Editing a minibinder against a cupin domain protein

The target is a cupin type-2 domain-containing protein.

Target sequence: MIVKKVAEEPLYENPHGVEAVNLYSHPNAVIIRLTLKPGESLRRHETPTDVAFYVLEGKGVVLIGDEKKEVEKDTLIESPADIVHCWYNESNEILRVLVIKAPKPTKPSNFLEPRKQ

Starting minibinder sequence: SEAVRREAERLEQLMDELFAKHGIELGDAYAFAQKKMTPEDYATFRRYMKRFLELLDILEAER

Structure prediction before any mutation:
């Protein structure tokens, strides 16, 4: 049995601009916990695999493609591969979101808009 | 600007080269940089990341 406590896992430098903890890394899935302080946002990006978000604490605004919705604790959000997404914490409280990528991506997330011709 | 975008792409490539040098898979690479890189290479990676983030902010403001 392998047990991980988030408090014992290291924070890491990442392009999202918010606190992240990697909890699980396996060919079939990656699990990350994100923490957004009041007023913080998760930078716009696309992920090359399907993602599920689960709100662990607080409430936030999620944008996936052209769809925008406020979501709260105990809510799951599906975010398809290769669709731009971002999050906003417009509340006065901490937002915590579990990120599940399934399967593990084989290339990095894309933070740059496609080059125009 | 196109110059800002090209520099951001260059920094991303430089970070990817550091990941490859240390056997770090690209799918969740950022979480493993400090653990697997030498202190010298990790310091270099952090400089690249800091600049990359600054350039992303510029590109987003230009949008």

All structures and changes in binding described here are computed predictions, and none has been checked by experiment.

The first candidate carries D28Y. Following this edit, the binder is predicted to hold the target less tightly than the starting design, which remains the incumbent, or best design so far. Binder loop residue D28 hydrogen-bonds to target S25, touches V30 and forms a salt bridge with K104. Tyrosine rests against the same residues but loses the polar bonds, which probably explains the drop.

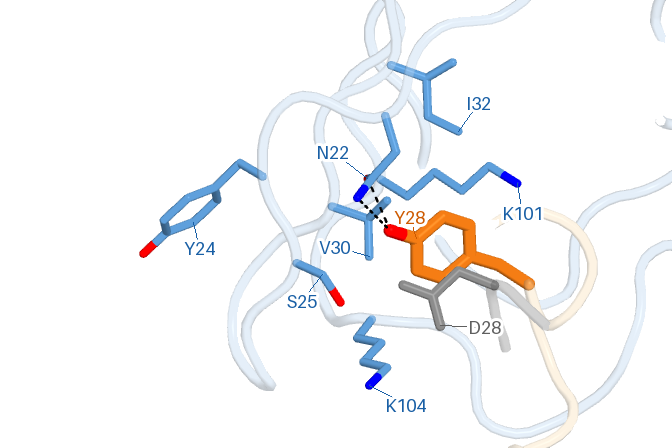
D28Y near target S25, V30 and K104, with the old side chain gray, the new one orange and target residues blue. Here and below, any dashes link polar atoms that lie close in one sampled model; a bond that most other predictions lack is treated as absent in the text.

The next candidate combines L26Y, R46L and D57P, and predicted binding deteriorates sharply. In the incumbent, loop residue L26 lies against target P108, while R46 and D57 on helix 3 pair with target E13 and R43. The candidate cannot be placed reliably on the target. Lost charges and a helix-breaking proline are plausible causes, but their effects cannot be separated.

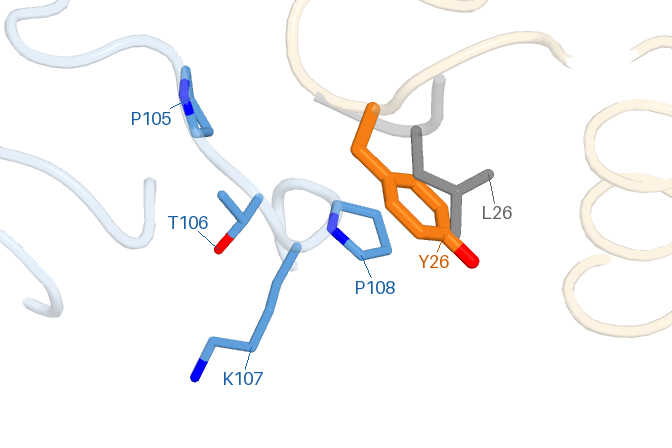
L26Y beside target P105, K107 and P108.

Once D16F is made, the modelled interaction is strengthened. The aspartate on binder helix 1 has no stable partner, whereas phenylalanine reaches target P108. Aromatic rings sit well against proline rings, which likely accounts for the gain. This candidate becomes the incumbent.

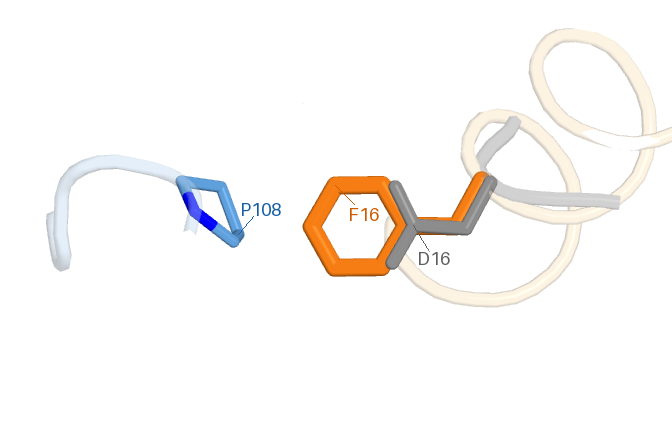
D16F beside target P108.

For Y30V, the computed verdict is much weaker binding. Y30 on binder helix 2 lies against target Y12 and P15, and with valine no dependable binding arrangement emerges. A short, branched side chain probably cannot replace the broad ring, and it is also less suited to a helix.

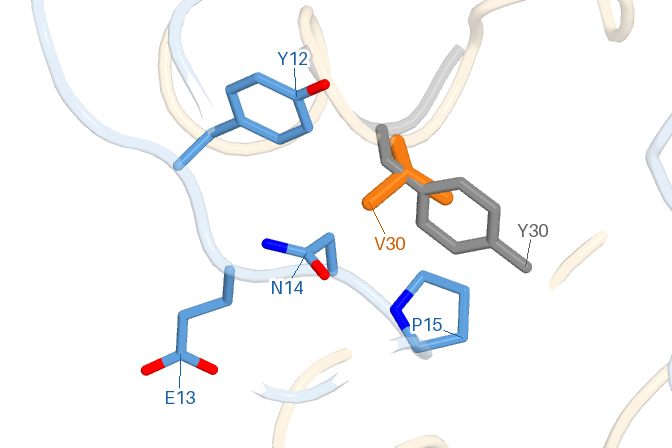
Y30V near target Y12 and P15.

When you put D28S, F45K and R63Y into the binder, predicted affinity falls steeply. The edits remove the loop charges that pair binder D28 with target K104 and binder R63 with target E113. They also put a charge on helix 3, where F45 only grazes target E13. The candidate's placement is uncertain, and no single edit can be blamed.

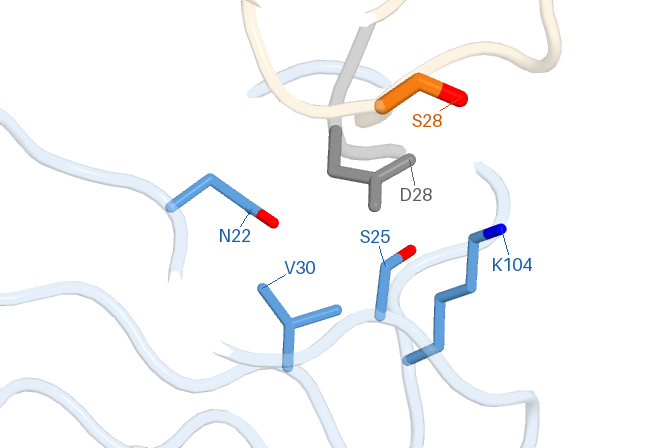
D28S, laid onto the earlier design's pose, near target S25, V30 and K104.

Set against the incumbent, D28L is predicted to bind worse. Leucine touches target V30 and K104 but gives up the salt bridge and the hydrogen bond to S25, and binder F32 also loses its hold on that serine. Together with the tyrosine result, this suggests that nonpolar contact cannot replace the carboxylate here.

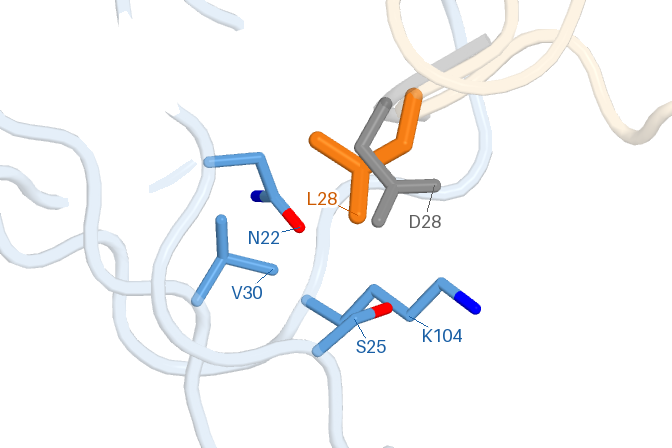
D28L near target S25, V30 and K104.

Following G27A, L56M and E60L, the binder is expected to bind far less tightly. Loop residue A27 gains contact with target P105, and M56 on helix 3 adds target P15 to the leucine's partners. Binder position 60, however, loses its salt bridge to target R43 and has no lasting contact. That loss may outweigh the added packing, although the edits are not tested separately.

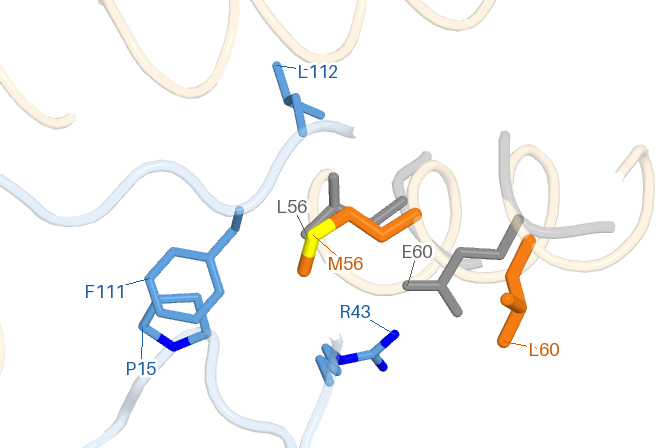
L56M and E60L near target P15, R43, F111 and L112.

With Y42E, predicted binding deteriorates greatly relative to the incumbent. Y42 on binder helix 3 only brushes target E13, and glutamate makes no stable contact, so the contacts do not explain so large a loss. The new charge may repel E13, or the tyrosine may support the binder's own fold.

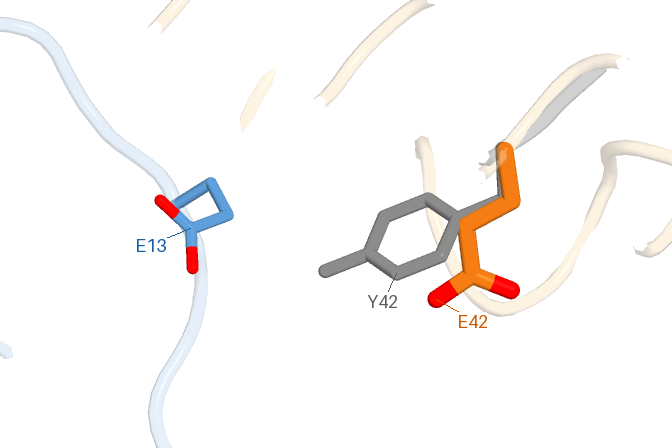
Y42E near target E13.

Once L53M is made, the computed interaction grows stronger. Methionine on binder helix 3 keeps the leucine's contact with target P15 and adds a backbone hydrogen bond with target R43. Binder F52 also settles against P15, while binder L56 leaves target L112. The flexible side chain may allow a closer fit, and the edit is carried forward.

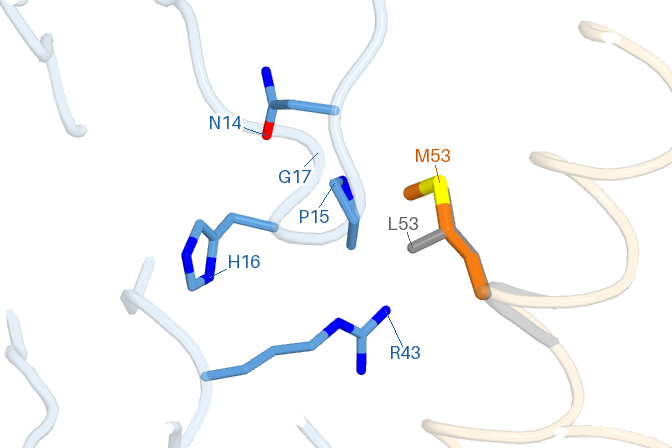
L53M near target P15, H16 and R43.

The predicted verdict on A31T is worsened binding. On binder helix 2, alanine and threonine both touch target Y12 and N22, but binder D28 now loses contact with target V30. Threonine's polar, branched shape may fit awkwardly so close to the helix backbone.

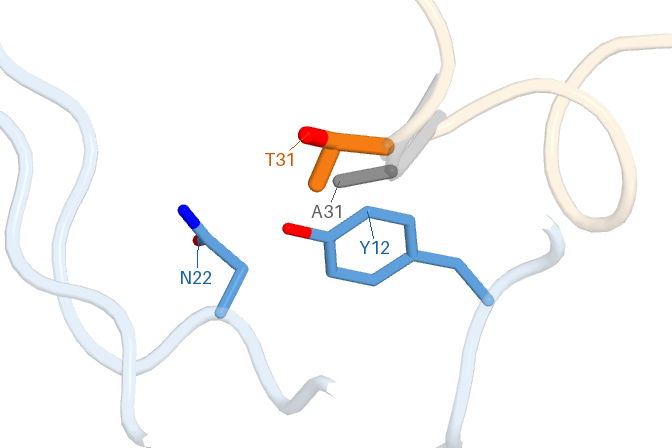
A31T beside target Y12 and N22.

When you put A31M into the binder instead, predicted affinity holds about level, and the incumbent stays. Methionine keeps target Y12 and N22 and extends to I32, so size alone is unlikely to be threonine's problem. Binder D28 gains a salt bridge to target K101 and contact with P105. In exchange, binder E25 loses its bridge to target K104, and binder D28 and F32 lose their interactions with target S25. The changes appear to cancel.

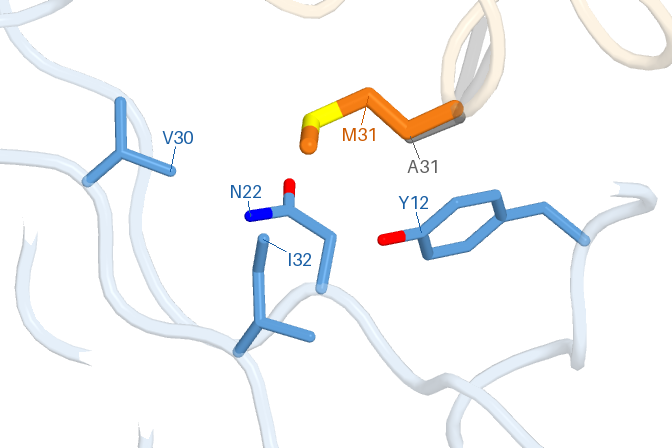
A31M near target Y12, N22 and I32.

Compared with the incumbent, the candidate with H22N, A31M and M53R is predicted to bind better, and all three edits are kept. Position 22 on binder helix 1 has no stable target contact before or after, and M31 again reaches target I32. Binder R53 retains the methionine's contacts with target P15 and R43, adding a salt bridge to E13 and a hydrogen bond to the backbone of N14. Arginine's long stem and charged tip offer a plausible explanation, but the gain belongs to the combination.

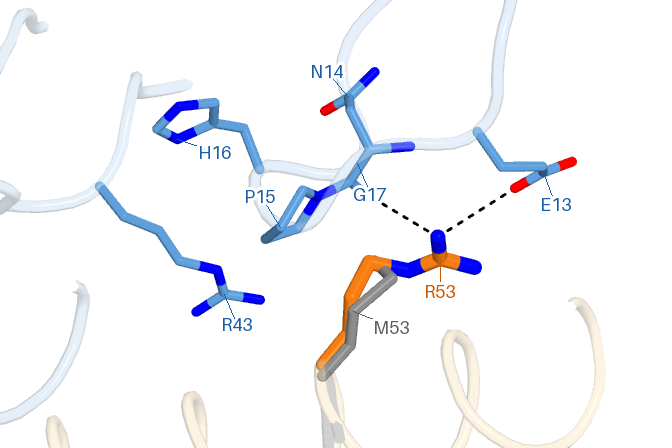
M53R near target E13, N14, P15 and R43.

Following F16W, Y30K and R53H, the binder is predicted to bind much less tightly, and no trustworthy complex emerges. The edits enlarge the ring facing target P108, remove the ring against target Y12 and P15, and shorten the side chain that reaches target E13. The result agrees with Y30V, though any of these edits could contribute.

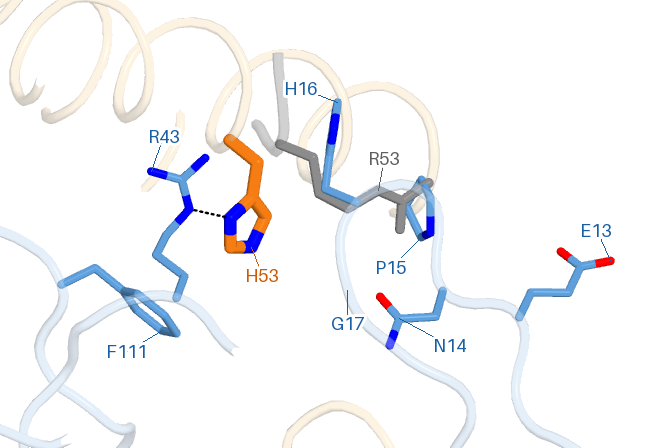
R53H near target E13, N14, P15 and R43.

With R5K, computed binding is essentially unchanged, and the edit is not kept. R5 on binder helix 1 hydrogen-bonds to the backbone of target E113 but lies against the like-charged R115. Lysine merely skims E113, and the salt bridges from binder E2 to target R115 and binder R63 to target E113 disappear. Reduced repulsion may compensate, or these contacts may count for little.

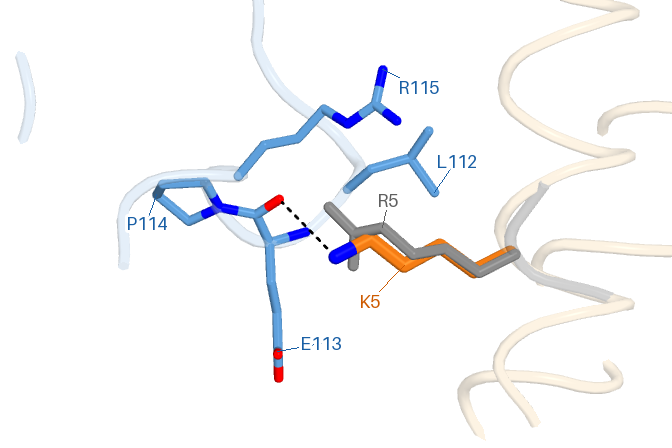
R5K near target E113 and R115.

Once M31L, F32Y and L59M are made, the modelled interaction is weakened. On binder helix 2, L31 keeps the methionine's partners and Y32 gains hydrogen bonds to target S25 and K104. On helix 3, M59 sits more closely against target L112, while binder E60 loses its packing against target R43. These mostly favorable-looking contacts do not explain the decline.

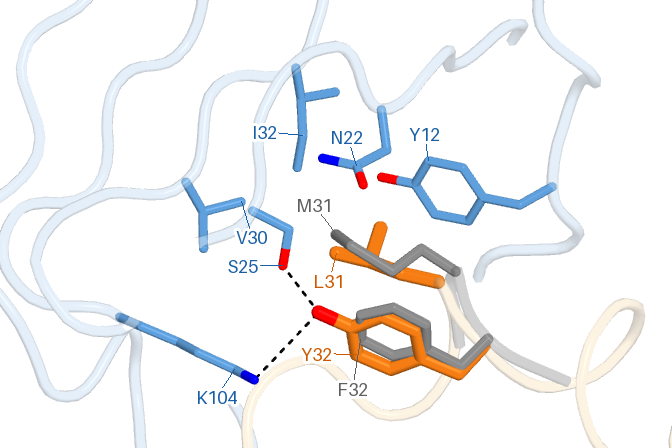
M31L and F32Y near target Y12, S25, I32 and K104.

For K21L, the predicted verdict is steady binding, so the incumbent stays. Neither side chain at this position on binder helix 1 engages the target, which fits the neutral result. A new contact between binder M31 and target V30 brings no evident benefit.

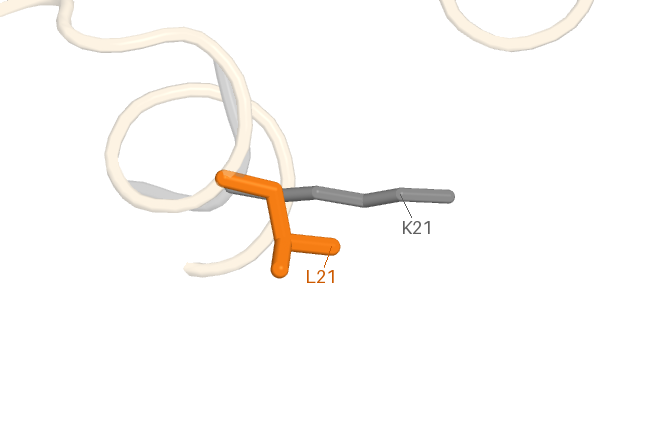
K21L, with no target residue close enough to be drawn.

When you put M49Y into the binder, expected affinity falls sharply. M49 on helix 3 lies along target E13, N14 and P15. Tyrosine hydrogen-bonds to E13 but gives up P15, and neighboring binder R53 loses its salt bridge to target E13 and its hydrogen bonds with N14 and R43. The rigid ring seems to displace the arginine, leaving it near the positive charge of target R43.

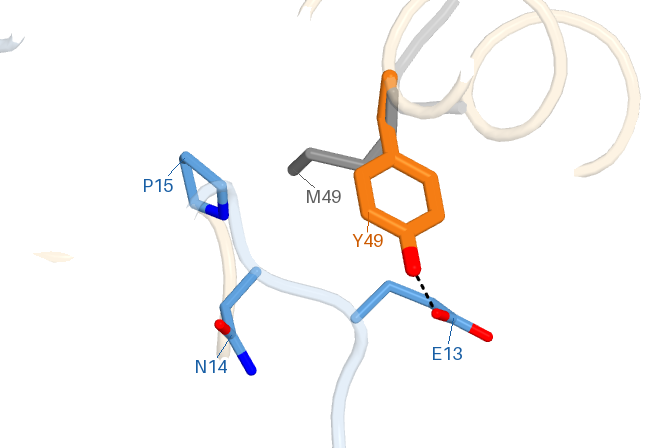
M49Y beside target E13, N14 and P15.

The best design overall carries D16F, H22N, A31M and L53R, the last reached by way of methionine. It is predicted to bind far better than the starting design, with a confidently modelled interface.

Final sequence: SEAVRREAERLEQLMFELFAKNGIELGDAYMFAQKKMTPEDYATFRRYMKRFRELLDILEAER

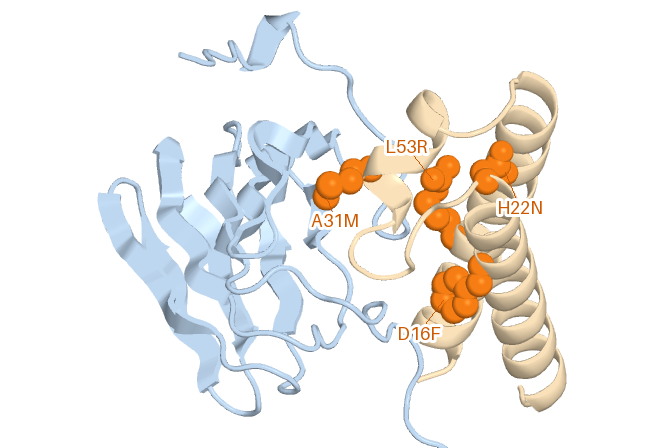
The final complex, with the target pale blue, the binder pale orange and side chains that differ from the start as orange spheres.

The predictions favor a binder that covers the target loop from Y12 to P15. That means an aromatic ring at binder position 30, a flexible methionine at 49, F52 against the proline, and a long side chain at 53, where arginine can join binder R46 in pairing with target E13. They also favor phenylalanine at binder position 16 against target P108, and accept alanine or methionine at 31.

Around these contacts, the favored design keeps aspartate at 28 near target K101 and K104, and acidic residues at 57 and 60 facing target R43, although the latter two are edited only in combinations. The predictions argue against bulky uncharged residues at binder position 28, losing the ring at 30, threonine at 31, glutamate at 42 and tyrosine at 49. Added contacts do not reliably help, particularly when they come at the cost of an existing salt bridge.